# An antibody Fv against a rhodanese domain-containing protein

The binder covers a surface of short helices and loops, where a hydrophobic patch lies beside a glycine-rich, lysine-bearing loop and several acidic side chains. This surface belongs to a rhodanese domain-containing protein from Bacteria candidate phyla. All structures here are computed, and every statement about binding is a prediction drawn from a modelled interface, not a measurement.

Target sequence: MKPKDLKSKITNKEEFILLDVREREEFEPENTIPGAQNMPMGKVFLEAAKGNLPKDKKIITICKKGGRCEIVARELEKKGYDIEHLEGGIDAWKEEAS

Starting Fv: VH: EVQLQESGAELMKPGASVKISCKATGYIFTRADMEWIKQRPGHSLEWIGEIKIRNGKTYYNEKVKGKVTFTADASSNTAYMQLSSLTSEDSAVYYCARNLSDDIYWGQGTTLTVSS VL: DIELTQSPATLSVTPGDSVSLSCRASQSIALDLHWYQQKSHESPRLLIKYAFALVSGIPSRFSGSGSGTDFTLSINSVETEDFGVYFCQQVYRDPSTFGGGTKLDIK

Computed backbone of the complex, before any changes:
């Protein structure tokens, strides 16, 4: 999804899980999207294999530039997750946010 | 459709300066970072650094501190790398590489030869 | 700096053979490793990003695996167009660093 679409979902108070898939050393409260949980890409795959990620809720993945989160979304969609990534990542989000 | 056209081969004397250009087409120039990489025969590829085209912020490998300067001109879609105080150790192929959401595309390289 | 050690330095094979190329990091880099192919007189081409994710347009005979410190690029049934040099790159921490390369040669 594009940053505009995510902004709309937040404004409309839609229910979804927001996963920041960056490594923990990259993650700071002020450098992510409000409401995001940090779960590094490798840990996302591990938790999915354990059945610890919900398949009945929308998941949106974010990262710095959109590459890692796209990989996570693509692989989990093959596994039946309702999942999308933020195109262009946090960098693109900051450009769209007012 | 992405193209990175680097400037032509350079033959330089020790102590001189050179400015290598990298002209970008086929994508929105300001939405990507430009990385620069050095390749010498018989040596590992060396990451020189990057420029974030959106805001002009630069990051350099500490090994090249004071030798290298990155600039960019958004009006011409061109990134530049300037090398100063050239020595024979600067003889290499220099690549620009566009990084757009971890899709990395390399230019054709610029051969720099530094000899007396 | 994070060092990447590639092995073997040269690998001589016949087309149709399956091969594995190793890249070992001096410390954990999670999944933050890219693989490149460089043919003679060409610039590097990105094959695999983040250890396992195949880049669009790259043949499915290429695959990547590993995490942490040990990474493998596999080529199932090598074709004549695959001969060249393969590099790994860590993108975990600045400065980004590359392995020394593995030359895939025809036997």

Numbering runs sequentially along each chain, without an antibody numbering scheme. Binder residues are called heavy or light, and the starting design is the first running best.

## Proline in place of heavy Asp33 and heavy Ser101

With both prolines, computed binding goes down sharply. In the starting design, heavy Asp33 in CDR-H1 forms a salt bridge with target Lys65, and heavy Ser101 in CDR-H3 hydrogen-bonds to that lysine's backbone. The variant has no reliable pose. Proline lacks both a charge and a hydrogen-bond donor, and it constrains the backbone, so either change could be responsible.

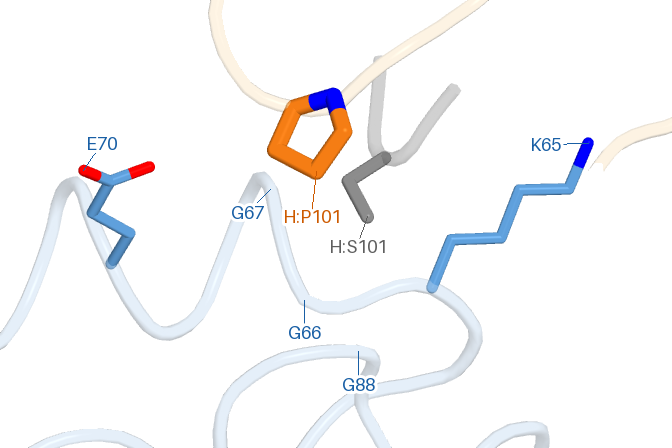
Proline in place of heavy Ser101, overlaid on the earlier pose near target Lys65, Gly66 and Gly67; close-ups show old side chains in gray, new ones in orange and target residues in blue. Throughout, dashed lines are the polar contacts of just the one model drawn; the description keeps to bonds found in a majority of the models.

## Tyrosine in place of heavy Asp33, arginine in place of heavy Asn55

This pair gives a predicted loss. The tyrosine gives up the salt bridge to target Lys65, while the arginine adds charge at a CDR-H2 position with no stable target contact. The variant cannot be placed with confidence, and the two effects cannot be separated.

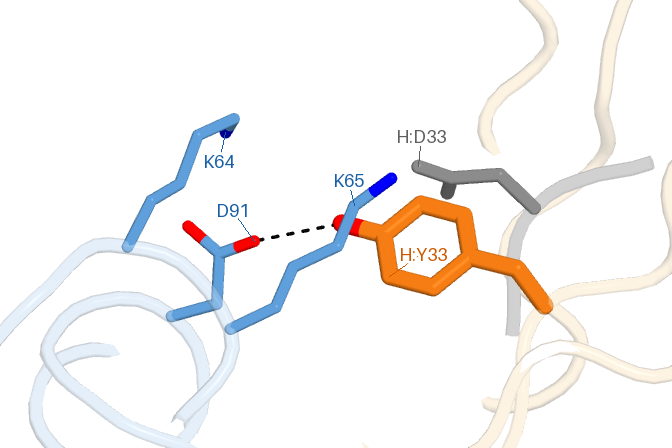
Tyrosine in place of heavy Asp33, with target Lys64, Lys65 and Asp91.

## Glutamate in place of heavy Arg31, asparagine in place of heavy Ser101

The modelled interface deteriorates greatly with these changes, and the pose becomes uncertain. Heavy Arg31 in CDR-H1 has no lasting contact to lose, whereas heavy Ser101 bonds to the target Lys65 backbone. That makes the serine change the likelier cause, though this variant does not isolate it.

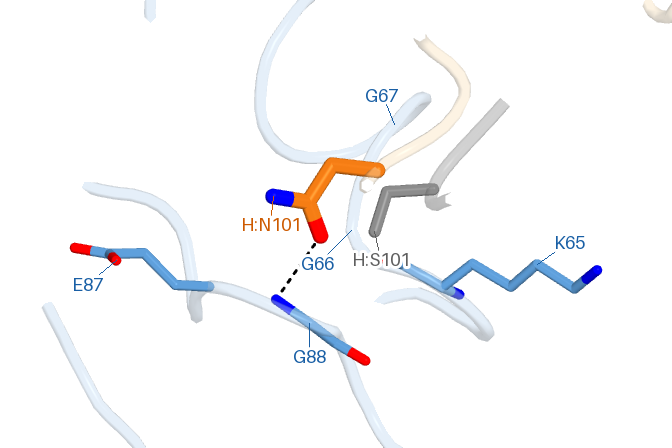
Asparagine in place of heavy Ser101, near target Lys65, Gly66 and Gly88.

## Tyrosine in place of heavy Asp33, arginine in place of heavy Lys52

Together these bring a large predicted gain, and the variant becomes the running best. Heavy Tyr33 trades the salt bridge for packing against target Lys65 and Asp91, plus a hydrogen bond to Asp91. In CDR-H2, heavy Lys52 sits near the like charge of target Lys65, whereas the arginine forms a salt bridge with target Glu95.

Exchanging a repulsion for an attraction while adding ring contact plausibly explains the gain, even though heavy Asp103 now lies near the like charge of target Glu70. Neither change can take the credit alone.

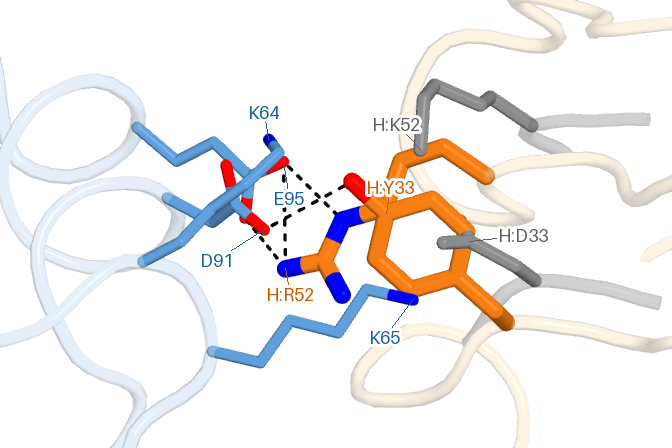
Tyrosine in place of heavy Asp33 and arginine in place of heavy Lys52, with target Lys65, Asp91 and Glu95.

## Glycine in place of light Tyr50, histidine in place of light Phe52

These changes are expected to reduce affinity severely. In CDR-L2 of the running best, light Tyr50 rests against target Met41, Arg68 and Ile71, and light Phe52 against target Phe45 and Ile71. Glycine removes one ring and histidine makes the other smaller and more polar, probably leaving the hydrophobic patch poorly covered. No dependable pose emerges.

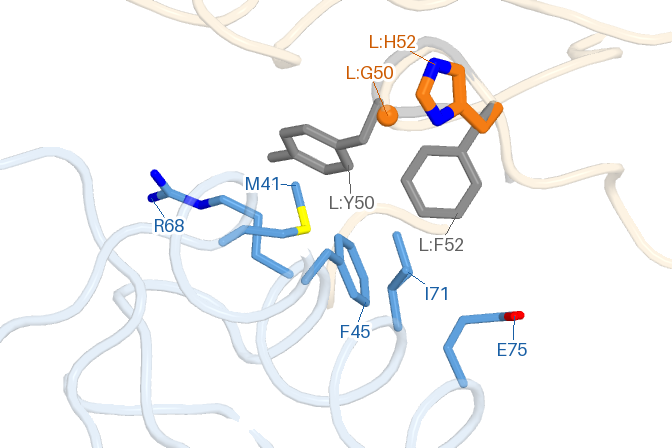
Glycine in place of light Tyr50 and histidine in place of light Phe52, overlaid on the earlier pose by target Met41, Phe45 and Ile71.

## Methionine in place of light Leu31, lysine in place of light Arg93

Computed binding is essentially unchanged by this pair, and the running best stays. In CDR-L1, the methionine lies against target Met41 just as the leucine does, suggesting that either flexible nonpolar side chain serves. Light position 93 in CDR-L3 makes no consistent target contact with either residue.

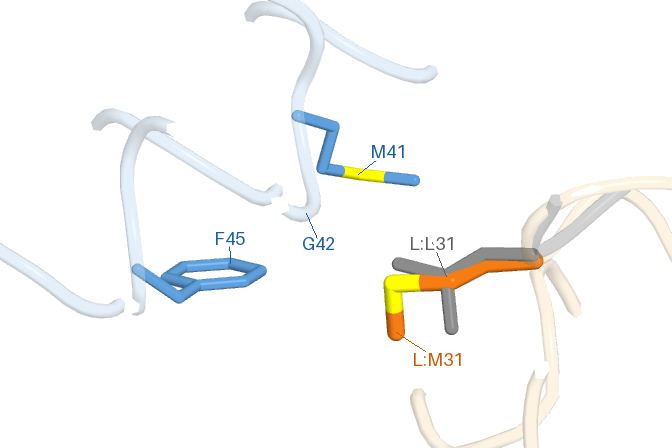
Methionine in place of light Leu31, with target Met41, Gly42 and Phe45.

## Tryptophan in place of heavy Asn99

This single change causes a large predicted loss. Heavy Asn99 in CDR-H3 only grazes target Lys65, and the variant has no trustworthy pose. So faint a contact does not explain the loss; the bulky ring may crowd the lysine or distort the binder's loop.

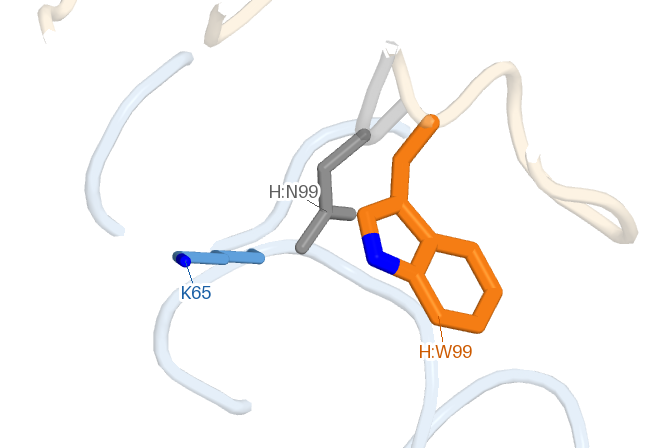
Tryptophan in place of heavy Asn99, overlaid on the earlier pose beside target Lys65.

## Aspartate in place of heavy Tyr33, glutamate in place of heavy Arg52

With these two acids, computed binding goes down. The aspartate regains its salt bridge to target Lys65 but loses the tyrosine's packing and its hydrogen bond to target Asp91. The glutamate forfeits the bridge to target Glu95 and merely brushes target Lys64.

Elsewhere, heavy Arg54 pairs with target Asp91, light Leu31 reaches target Phe45, and the repulsion at heavy Asp103 disappears. These apparently fall short of replacing what the tyrosine and arginine provide.

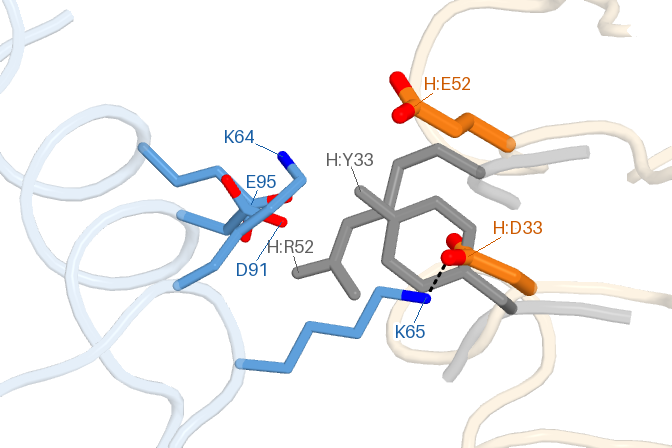
Aspartate in place of heavy Tyr33 and glutamate in place of heavy Arg52, with target Lys64, Lys65, Asp91 and Glu95.

## Lysine in place of heavy Arg54, valine in place of light Phe52

The modelled interface deteriorates markedly in this variant, which has no well-defined pose. Heavy Arg54 in CDR-H2 lies along target Glu95, and light Phe52 covers target Phe45 and Ile71. Lysine keeps the charge and valine stays nonpolar, so lost size or shape may be the problem at either site.

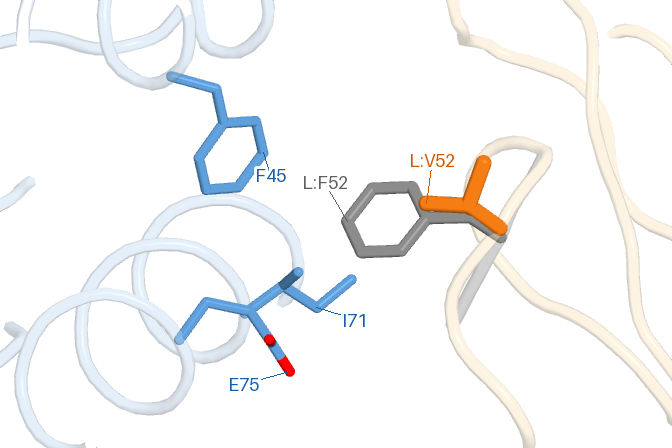
Valine in place of light Phe52, overlaid on the earlier pose near target Phe45, Ile71 and Glu75.

## Arginine in place of light Leu31, phenylalanine in place of light Tyr50

A steep predicted loss follows these changes, and the pose is unresolved. Both original residues touch target Met41. The arginine brings a charge to that nonpolar contact, while the phenylalanine keeps the ring but drops its hydroxyl. The charge is a plausible cause, but the hydroxyl may matter too.

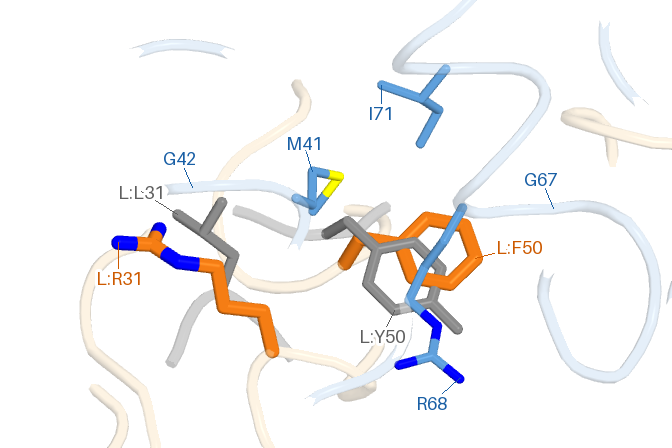
Arginine in place of light Leu31 and phenylalanine in place of light Tyr50, with target Met41, Arg68 and Ile71.

## Aspartate in place of heavy Tyr33, phenylalanine in place of light Tyr92

Replacing both tyrosines is expected to reduce affinity greatly. Heavy Tyr33 hydrogen-bonds to target Asp91, while light Tyr92 in CDR-L3 leans on target Glu23 and hydrogen-bonds to target Glu25. Neither replacement has a hydroxyl to offer these acids, which may be why no convincing pose is found.

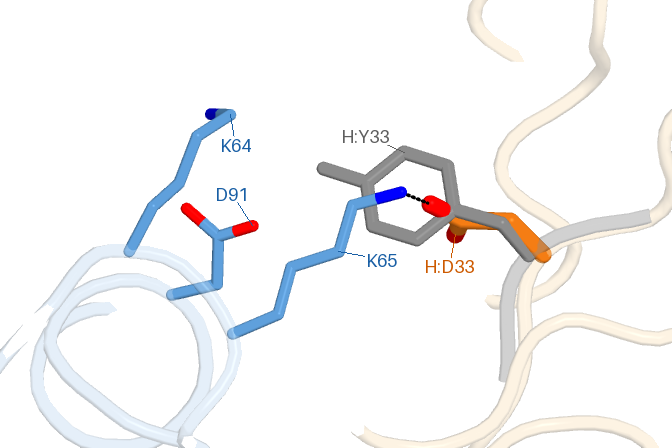
Aspartate in place of heavy Tyr33, with target Lys64, Lys65 and Asp91.

## Tyrosine in place of heavy Leu100, glycine in place of light Ala30

Computed binding goes down a long way with this pair, leaving the pose in doubt. Heavy Leu100 in CDR-H3 has no persistent target contact, and light Ala30 in CDR-L1 sits against target Glu23. Losing one methyl group hardly explains so much, and altered loop shapes may contribute.

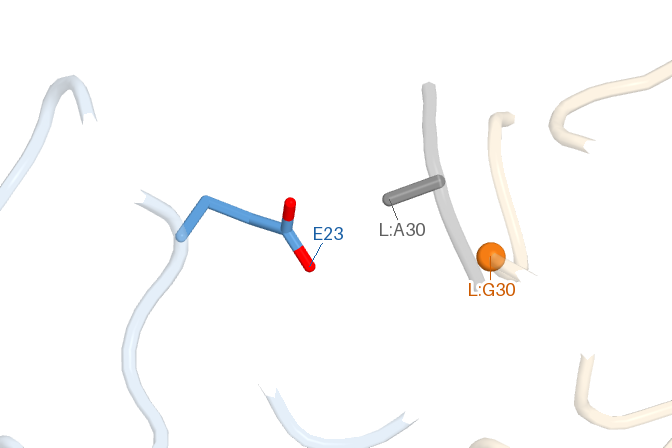
Glycine in place of light Ala30, beside target Glu23.

## Glutamate in place of heavy Arg31

On its own, this change gives a predicted gain and is carried forward into the running best, alongside heavy Tyr33 and Arg52. Neither side chain makes a stable target contact, so contacts do not explain the result. A longer-range electrostatic effect is possible.

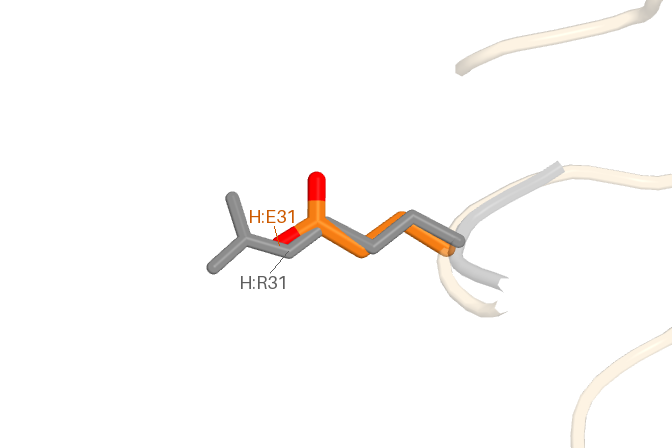
Glutamate in place of heavy Arg31, with no target residue near enough to be drawn.

## Arginine in place of heavy Asn55

The arginine alone is expected to reduce affinity. Heavy Asn55 only skims target Glu95, whereas the arginine packs against it and hydrogen-bonds to the backbone of target Lys94. These added contacts do not account for a loss, though a third arginine beside heavy Arg52 and Arg54 may concentrate too much positive charge.

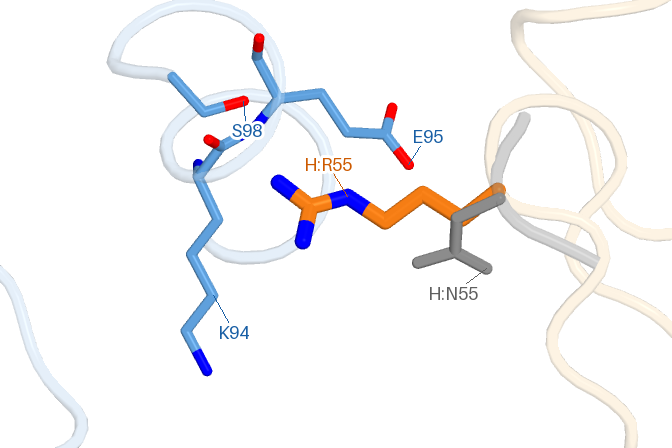
Arginine in place of heavy Asn55, with target Lys94, Glu95 and Ser98.

## Asparagine in place of heavy Ser101

With only this change, the modelled interface deteriorates. Heavy Ser101 bonds to the target Lys65 backbone and nestles against target Gly66. The asparagine loses both contacts and bonds to the backbone of target Gly88 instead. The smaller serine seems to fit this loop better.

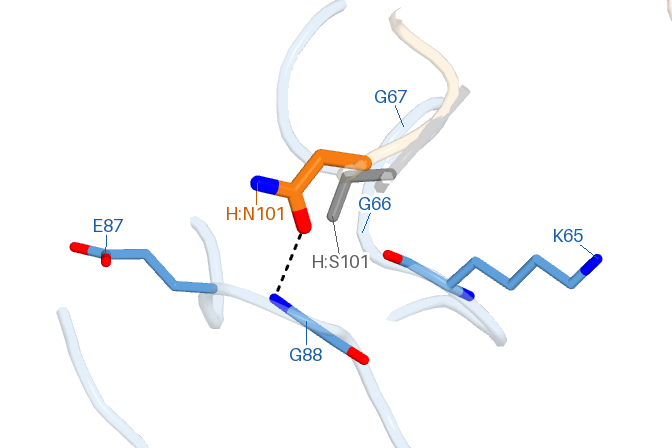
Asparagine in place of heavy Ser101, with target Lys65, Gly66 and Gly88.

## Asparagine in place of heavy Ser101, phenylalanine in place of light Leu31

The combination produces a large predicted loss. The asparagine again bonds to target Gly88 instead of Lys65. The phenylalanine keeps contact with target Met41 and adds Gly42, but light Tyr50 loses its packing on Met41 and heavy Tyr33 its packing on target Asp91. Although a repulsion between light Asp32 and target Glu23 also goes, the loss exceeds that for asparagine alone, suggesting that the ring displaces useful contacts.

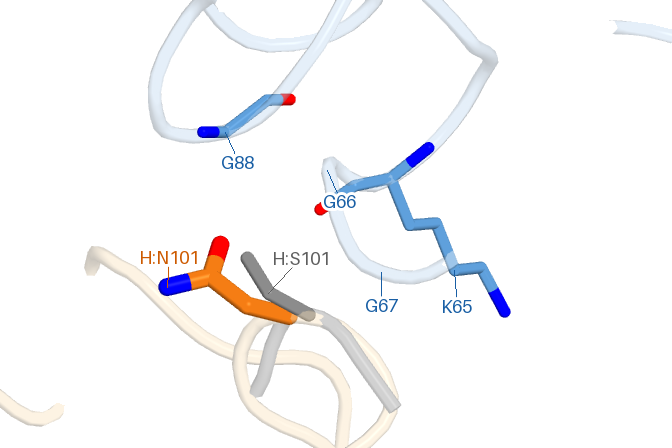
Asparagine in place of heavy Ser101, near target Lys65, Gly66, Gly67 and Gly88.

## Proline in place of heavy Arg54, asparagine in place of heavy Ser101

Computed binding goes down steeply with these changes, and the running best stands. Proline gives up the arginine's packing and salt bridge with target Glu95, scarcely reaching it. The asparagine retains contact with target Gly66 but again bonds to Gly88 instead of Lys65.

Heavy Tyr33 shifts from target Asp91 to Glu95, heavy Glu31 gains a salt bridge with target Lys2, and the heavy Asp103 repulsion lifts. The heavy chain appears to reseat itself without making up for the lost contacts.

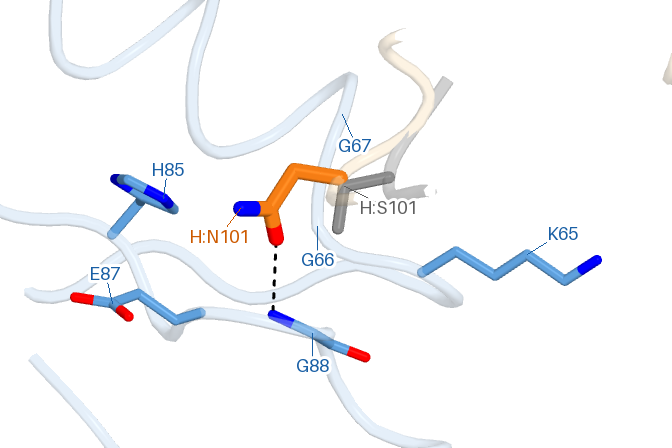
Asparagine in place of heavy Ser101, with target Lys65, Gly66, Glu87 and Gly88.

## The final design

The best design overall has glutamate in place of heavy Arg31, tyrosine in place of heavy Asp33 and arginine in place of heavy Lys52, with the light chain unchanged. Its interface is modelled with confidence and shows a large predicted gain over the start.

Final Fv: VH: EVQLQESGAELMKPGASVKISCKATGYIFTEAYMEWIKQRPGHSLEWIGEIRIRNGKTYYNEKVKGKVTFTADASSNTAYMQLSSLTSEDSAVYYCARNLSDDIYWGQGTTLTVSS VL: DIELTQSPATLSVTPGDSVSLSCRASQSIALDLHWYQQKSHESPRLLIKYAFALVSGIPSRFSGSGSGTDFTLSINSVETEDFGVYFCQQVYRDPSTFGGGTKLDIK

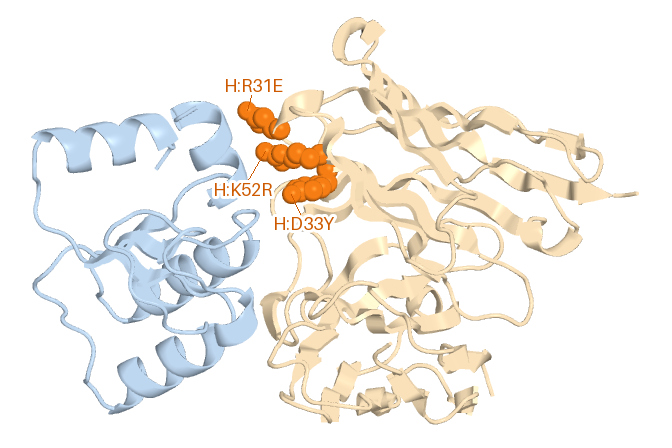
The whole final complex, with the target in pale blue, the binder in pale orange and side chains that differ from the start as orange spheres.

## What the predictions favor

On the heavy side, the predictions favor tyrosine at position 33 against target Lys65 and Asp91, with arginines at 52 and 54 pairing with target Glu95. Target Lys65 still has an acidic partner in heavy Glu50, and its backbone suits the small hydroxyl side chain of heavy Ser101. Glutamate is preferred to arginine at heavy position 31, for reasons the contacts leave open.

On the light side, they favor keeping aromatic Tyr50 and Phe52 over target Met41, Phe45 and Ile71, leucine or methionine at position 31, and Tyr92 bonded to target Glu25. Most of this evidence comes from paired changes, so individual contributions are uncertain.

The predictions argue against tryptophan at heavy 99, asparagine at heavy 101 and arginine at heavy 55. Variants that introduce prolines, shrink the light-chain rings, or put arginine or phenylalanine at light 31 also fare poorly. Added contacts alone do not ensure a predicted gain, particularly when they displace existing ones.